Researcher: The target is an RNA-binding S4 domain-containing protein from the Terrabacteria group, possibly just one domain of it. The site spans its N-terminal stretch, a helix, nearby loops and the C-terminal tail.

Target sequence: MNDESQTIKLDQFLKWAGVVSTGGQAKLLIQTGEIKVNGATETRRGRKLLVGDCVMVQGETYRVELQ

Starting antibody Fv: VH: QVQLVQSGAEVKKPGSSVKVSCEASGVTFYSYIYSWVRQAPGQGLEWMGGIATLANIINYAQKFQGRVTITADGLTSTVYMELSRLRSEDTAVYFCARDIYDDDDTGEAFSIWGQGTMVTVSA VL: DIQMTQSPSSLSASVGDRVTITCRASQSIYSELNWYQQKPGKAPSLLIFSASRLASGVPSRFSGSGSGTDFTLTISSLQPEDFATYYCQQDDKLPYTFGQGTKVEIK

The two are predicted to dock like this:
Amino acid sequence: MNDESQTIKLDQFLKWAGVVSTGGQAKLLIQTGEIKVNGATETRRGRKLLVGDCVMVQGETYRVELQ
Amino acid sequence: QVQLVQSGAEVKKPGSSVKVSCEASGVTFYSYIYSWVRQAPGQGLEWMGGIATLANIINYAQKFQGRVTITADGLTSTVYMELSRLRSEDTAVYFCARDIYDDDDTGEAFSIWGQGTMVTVSA
Amino acid sequence: DIQMTQSPSSLSASVGDRVTITCRASQSIYSELNWYQQKPGKAPSLLIFSASRLASGVPSRFSGSGSGTDFTLTISSLQPEDFATYYCQQDDKLPYTFGQGTKVEIK
């Protein structure tokens, strides 16, 4: 009876959207505080992202959008 | 309990296409990455591609680029894989798989697998 | 693409033996390495993820170690139900790739 919010994990989003090339690199960027989610620094690679969340990486902003 | 149920075995002629379905039960469909992995008789495992369903982000292994199409239907909680221009070397069992749920650290390990769909390509 | 090389390709061992299977990646994959067990006619099942984390329901005789390029799966005391083929797989970089497999036969 596990009901999960509709999400994508931060490191998955970065890798699958092509923002970073590897999961290890995504982990490094996140854990060193170089990633912001909705304007706040995020250090957990497993942070659950919702539709409409904005991820900032090195000055570029990426939005989680339904297709 | 979470299950991935795949469509039945298929026999195809060279040059045709096959579309295999993978229905997810018991979970929120959009929260996971679904992948397709194939295994030719007596051979190892080969990742073909996958879909991050929430954002509809699709990636294919280069070997299959242009021949494989992966789609998802959230209304039926089903992922599809279509492989075109079939050749005898495409004879394999095709598995769908879903990534692991992990509260702490992450990865995309395939924790849930479908039962596999045998696709035989013969003249 | 990242090449994954397993060793050995096959082995025979007795119930109770310690079994070690190695996996080498062609470049660093950090700790992004998974191990699967596959029995004949069945889908693979996850044993180890993130190099060393035991998947739910997997017996504690299975363990994984390593980081970077060199990884090891260990079965501390081989049981009759451990007859299977074992695969390593990297999930660091797309496309995901598997080792060629290691067949474990019980004497």

Modeller: Numbering is sequential along each chain. The structures and binding effects are all computed, and none is measured.

Researcher: What comes of heavy-chain I to V at position 51 and D to Q at position 99?

Modeller: Predicted affinity falls. Position 51 in CDR-H2 only grazes target W16 either way. In CDR-H3, glutamine loses aspartate's hydrogen bond to target Q12, while heavy-chain E108 lets go of target W16. Neither substitution can be blamed alone.

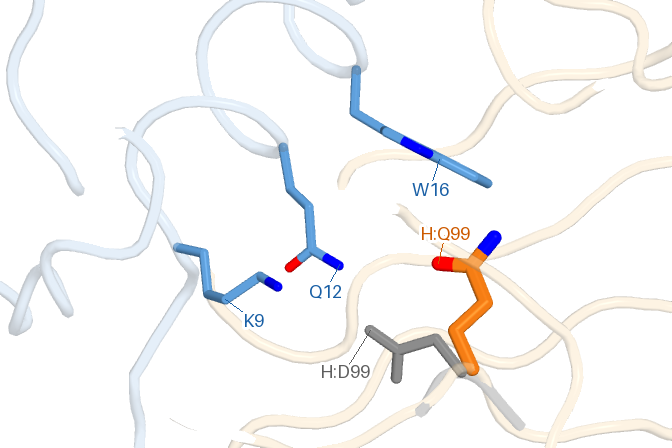
Heavy-chain D to Q at position 99 near target K9, Q12 and W16, with the old side chain gray, the new orange and the target blue. In every panel, a dashed line is a polar contact in that particular model; the text counts only contacts that most of the models share.

Researcher: And heavy-chain A to N at position 55 and T to W at position 106, with light-chain E to T at position 32?

Modeller: This scores far below the running best. Both heavy-chain positions remain marginal contacts. In CDR-L1, neutral threonine cannot keep glutamate's salt bridge to target R45, a plausible cause.

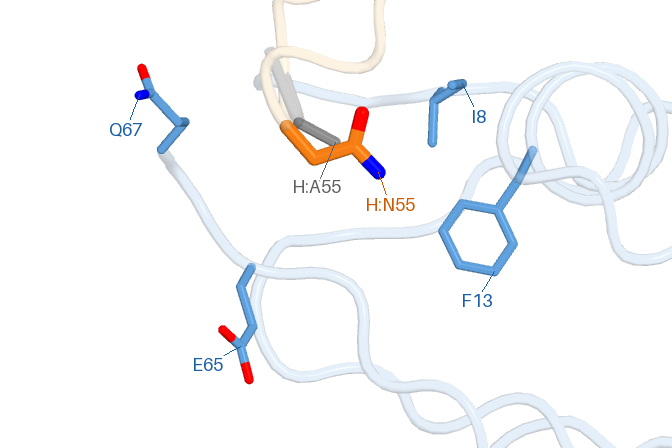
Heavy-chain A to N at position 55, with target I8, F13, E65 and Q67.

Researcher: What about heavy-chain S to G at position 31, I to T at position 57 and D to V at position 99?

Modeller: Predicted affinity falls sharply. Glycine in CDR-H1 loses hydrogen bonds to the target's S5 and T7 backbone, and valine loses the bond to target Q12. Threonine in CDR-H2 bonds to target W16's backbone but leaves target F13, perhaps a poor trade for nonpolar contact.

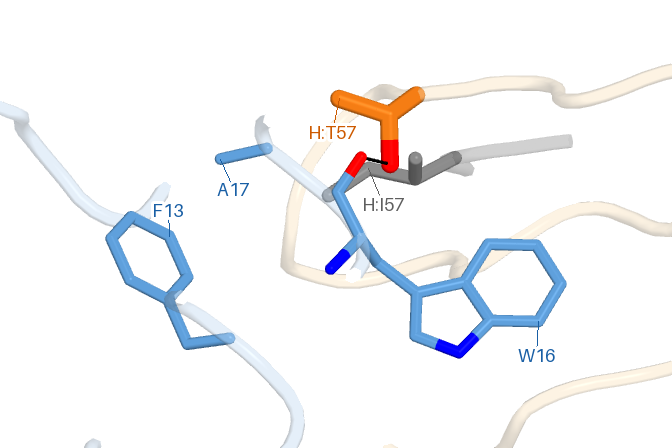
Heavy-chain I to T at position 57, with target F13, W16 and A17.

Researcher: Heavy-chain L to I at position 54, with light-chain D to H at position 92?

Modeller: The pair is predicted to be deleterious. Isoleucine keeps leucine's CDR-H2 contacts and adds target V64. Histidine in CDR-L3 loses the hydrogen bonds to target G23 and G24, whose backbone probably suits a carboxylate better.

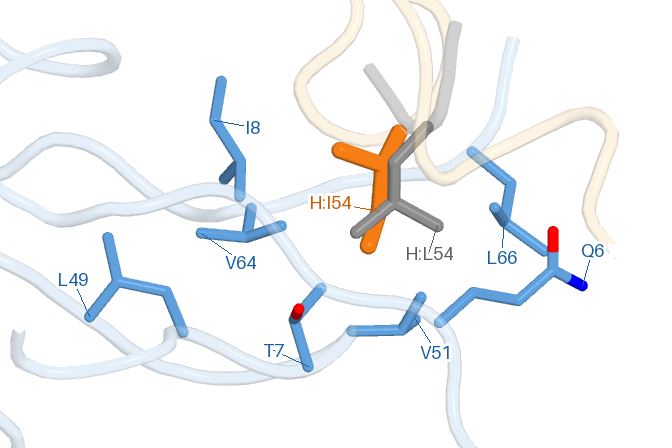
Heavy-chain L to I at position 54, with target I8, V51 and V64.

Researcher: How about heavy-chain D to N at position 99 and light-chain Y to N at position 30?

Modeller: Predicted affinity rises, and this becomes the running best. Heavy-chain N99 also loses the bond to target Q12, so that bond looks dispensable. Light-chain N30 in CDR-L1 retreats from target G24. The gain may come from elsewhere in CDR-H3: heavy-chain D105 bonds to target K9, and heavy-chain T106 meets target D11 and R45.

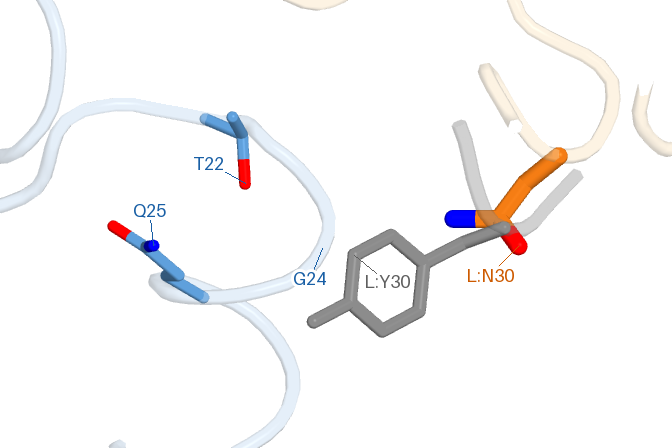
Light-chain Y to N at position 30, with target T22, G24 and Q25.

Researcher: Heavy-chain L to A at position 54 and D to N at position 102, plus light-chain Y to H at position 96?

Modeller: Together they are predicted to be neutral, so the running best stays. Alanine no longer reaches target I8, V51 or V64, and histidine in CDR-L3 drops tyrosine's bonds to target K15 and W16. Heavy-chain N102 keeps its backbone bond to target K9. The contacts don't explain why these losses are tolerated.

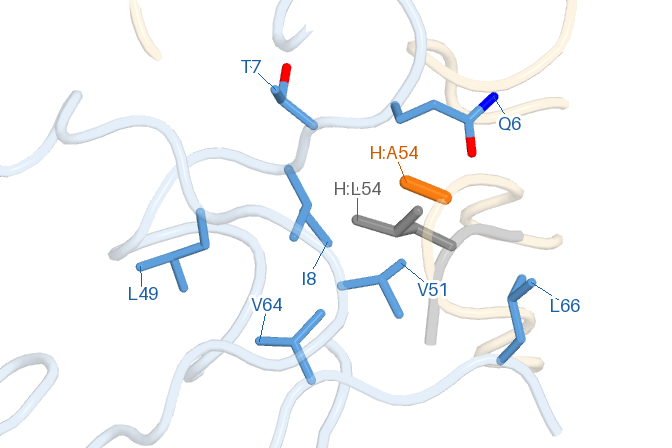
Heavy-chain L to A at position 54, with target Q6, T7, I8 and V51.

Researcher: Heavy-chain S to G at position 31, now with I to Y at position 51?

Modeller: Predicted affinity holds about level. Glycine loses the bond to target T7, and tyrosine only brushes target W16 and Q67. The serine's hydroxyl appears expendable here.

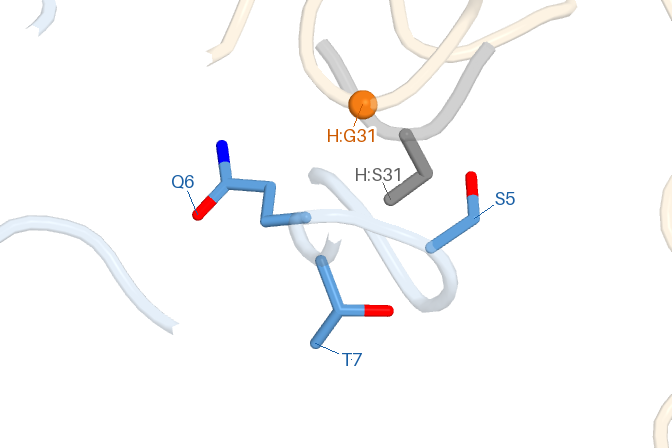
Heavy-chain S to G at position 31, with target S5, Q6 and T7.

Researcher: What of heavy-chain Y to Q at position 30 and E to D at position 108?

Modeller: The design scores alongside the running best. Glutamine in CDR-H1 keeps target Q6 but loses L66. The shorter aspartate in CDR-H3 gives up packing yet retains the salt bridge to target K15 and hydrogen bond to W16, suggesting the acid matters more than its length.

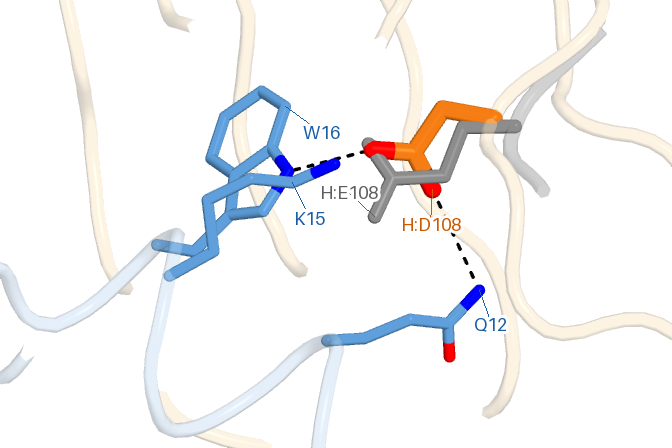
Heavy-chain E to D at position 108, with target Q12, K15 and W16.

Researcher: Heavy-chain Y to D at position 101 and G to S at position 107?

Modeller: These are predicted to be beneficial and carry forward. Position 101 goes from skimming target K48 to no stable contact. Serine's backbone gains a hydrogen bond to target Q12, perhaps because replacing flexible glycine steadies CDR-H3.

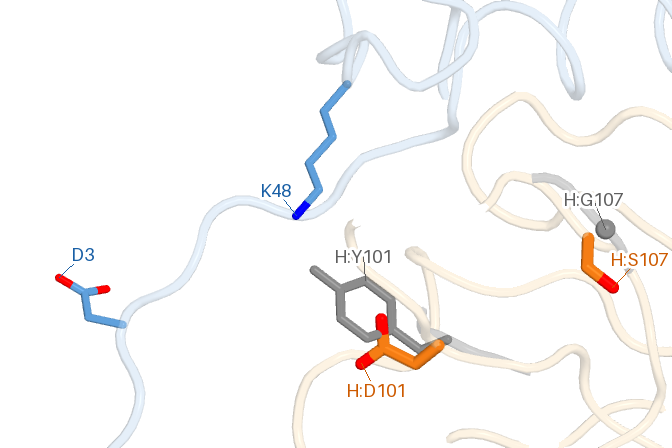
Heavy-chain G to S at position 107 and Y to D at position 101, with target D3 and K48.

Researcher: Heavy-chain S to Q at position 31, with light-chain N to L at position 30 and D to K at position 91?

Modeller: Predicted affinity falls a long way. Glutamine loses the bond to target T7, as the tolerated glycine does, and leucine remains peripheral. Lysine in CDR-L3 keeps the backbone bond to target K15 but brings positive charge near that lysine, which may be costly.

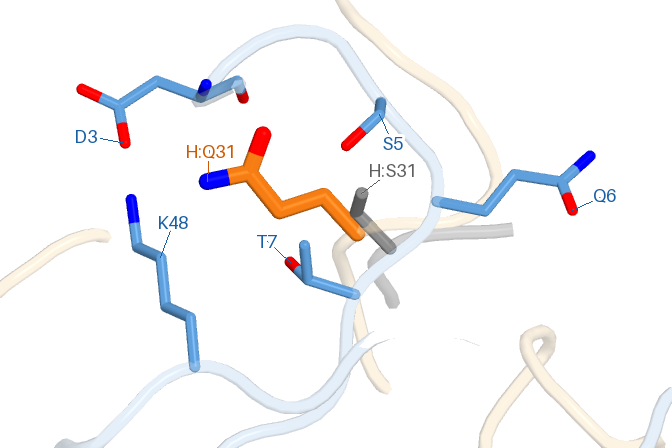
Heavy-chain S to Q at position 31, with target S5, Q6, T7 and K48.

Researcher: And heavy-chain V to I at position 27 and S to H at position 107?

Modeller: This scores below the running best. Isoleucine in CDR-H1 gains only glancing contact with target E4 and Q6. Histidine loses the backbone bond to target Q12, and heavy-chain D105 and T106 lose theirs to target K9 and Q12. Its bulk may unsettle the loop.

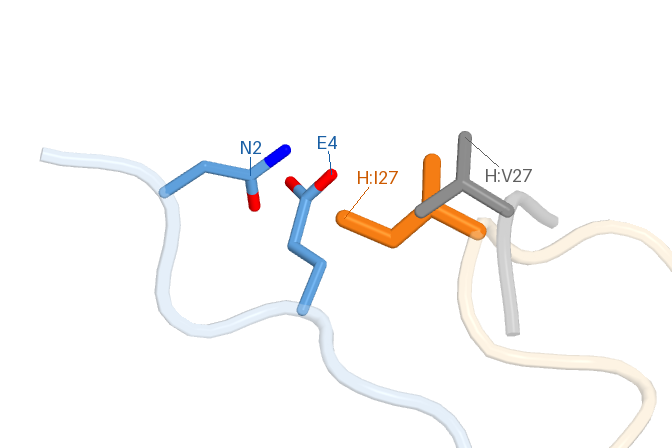
Heavy-chain V to I at position 27, with target N2 and E4.

Researcher: Heavy-chain Y to R at position 30 and F to L at position 110, plus light-chain D to E at position 92?

Modeller: Predicted affinity rises, giving a new running best. Arginine keeps tyrosine's packing and adds a backbone bond to target Q6. Position 110 in CDR-H3 has no lasting contact either way. Glutamate loses the bond to target K15 but still bonds to target G23 and G24, and now lies against T22 and G23. The credit can't be divided.

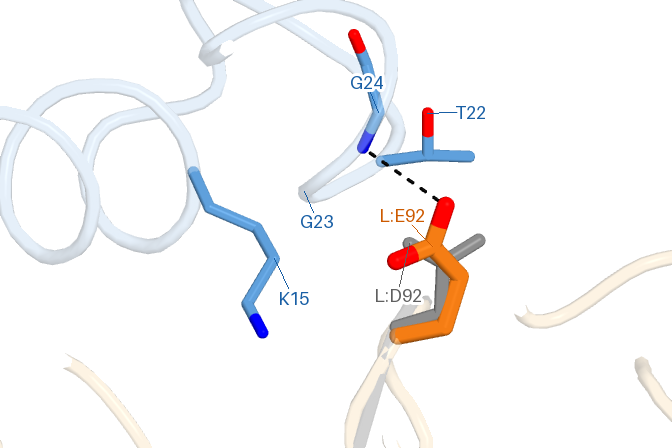
Light-chain D to E at position 92, with target K15, T22, G23 and G24.

Researcher: Heavy-chain T to N at position 28, A to V at position 55 and N to D at position 56?

Modeller: The design scores above the running best and replaces it. Asparagine in CDR-H1 settles against target Q6, and aspartate shifts from target Q67 to L66. Where alanine only skims the tail, valine rests on target V64 and E65 and bonds backbone to backbone with Q67. That closer CDR-H2 fit plausibly helps.

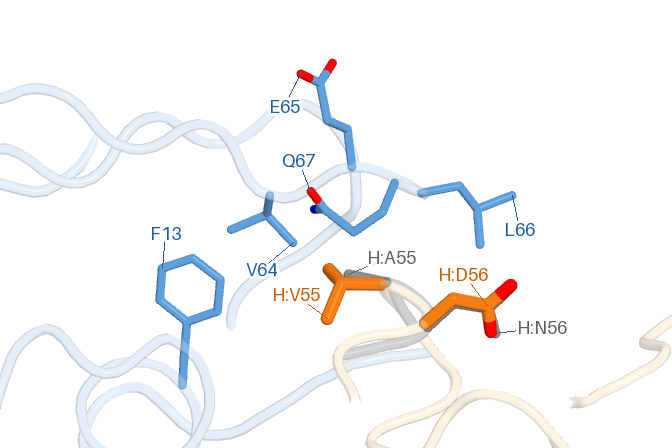
Heavy-chain A to V at position 55 and N to D at position 56, with target V64 through Q67.

Researcher: Heavy-chain F to Y at position 29 and V to Y at position 55, with light-chain E to N at position 92?

Modeller: These are predicted to be strongly deleterious. Heavy-chain Y29 in CDR-H1 loses the backbone bond to target Q6. Bulky heavy-chain Y55 reaches target I8 and L49 but gives up the bond to Q67. Uncharged asparagine loses target T22 and G24. Any of these could contribute.

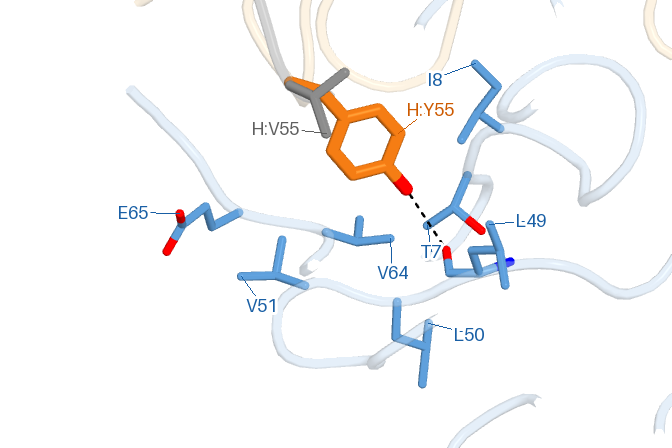
Heavy-chain V to Y at position 55, with target I8, L49, V64 and E65.

Researcher: Heavy-chain R to K at position 30 and D to R at position 56, with light-chain Y to E at position 96?

Modeller: Predicted affinity is essentially unchanged. Lysine trades target L66 for a salt bridge with target D3. Position 56 touches target L66 with either charge, and light-chain E96 loses only a faint contact with target W16. These positions seem permissive.

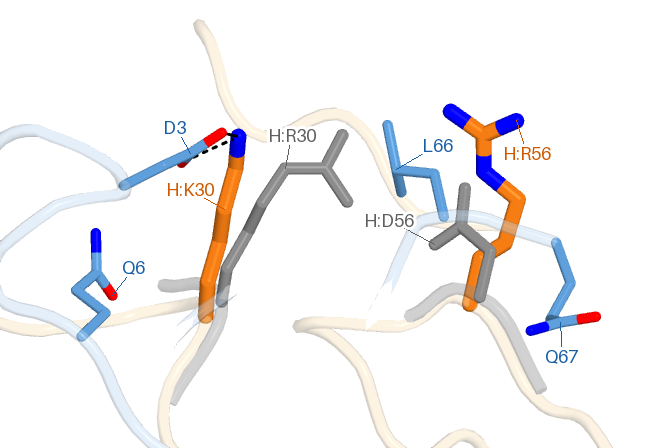
Heavy-chain R to K at position 30 and D to R at position 56, with target D3, Q6, L66 and Q67.

Researcher: Which design is best overall?

Modeller: The one completed by heavy-chain N28, V55 and D56. It also carries heavy-chain R30, N99, D101, S107 and L110, and light-chain N30 and E92. It scores far above the start, with a confidently predicted interface.

Final sequence: VH: QVQLVQSGAEVKKPGSSVKVSCEASGVNFRSYIYSWVRQAPGQGLEWMGGIATLVDIINYAQKFQGRVTITADGLTSTVYMELSRLRSEDTAVYFCARNIDDDDDTSEALSIWGQGTMVTVSA VL: DIQMTQSPSSLSASVGDRVTITCRASQSINSELNWYQQKPGKAPSLLIFSASRLASGVPSRFSGSGSGTDFTLTISSLQPEDFATYYCQQDEKLPYTFGQGTKVEIK

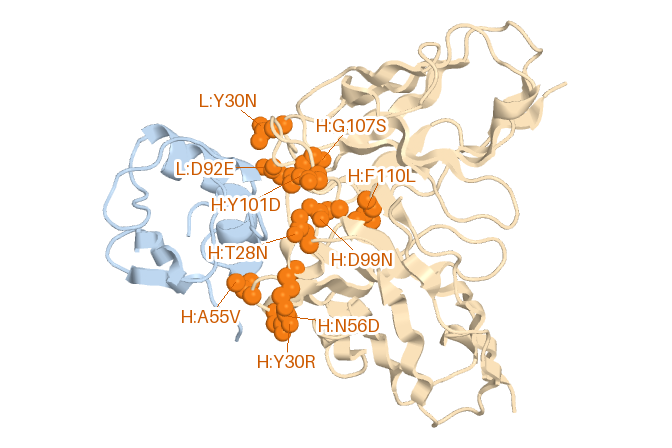
The final complex, with the target pale blue, the binder pale orange and side chains that differ from the start as orange spheres.

Researcher: What does this target want from a binder?

Modeller: The predictions favor nonpolar side chains around target W16, from heavy-chain I33, W47, A52 and I57 and light-chain L94, though most of these are never varied. They favor acids at heavy-chain 108 for target K15, light-chain 32 for target R45, and light-chain 92 for the target's G23 and G24 backbone. Backbone bonds hold CDR-H1 to target Q6 and CDR-H3 to target K9 and Q12. Compact side chains fit best at heavy-chain 55, 99 and 107: valine, asparagine and serine.

With the caveat that every substitution comes paired with others, the predictions argue against removing those acids, placing lysine at light-chain 91, or putting bulky rings at heavy-chain 55 or 107.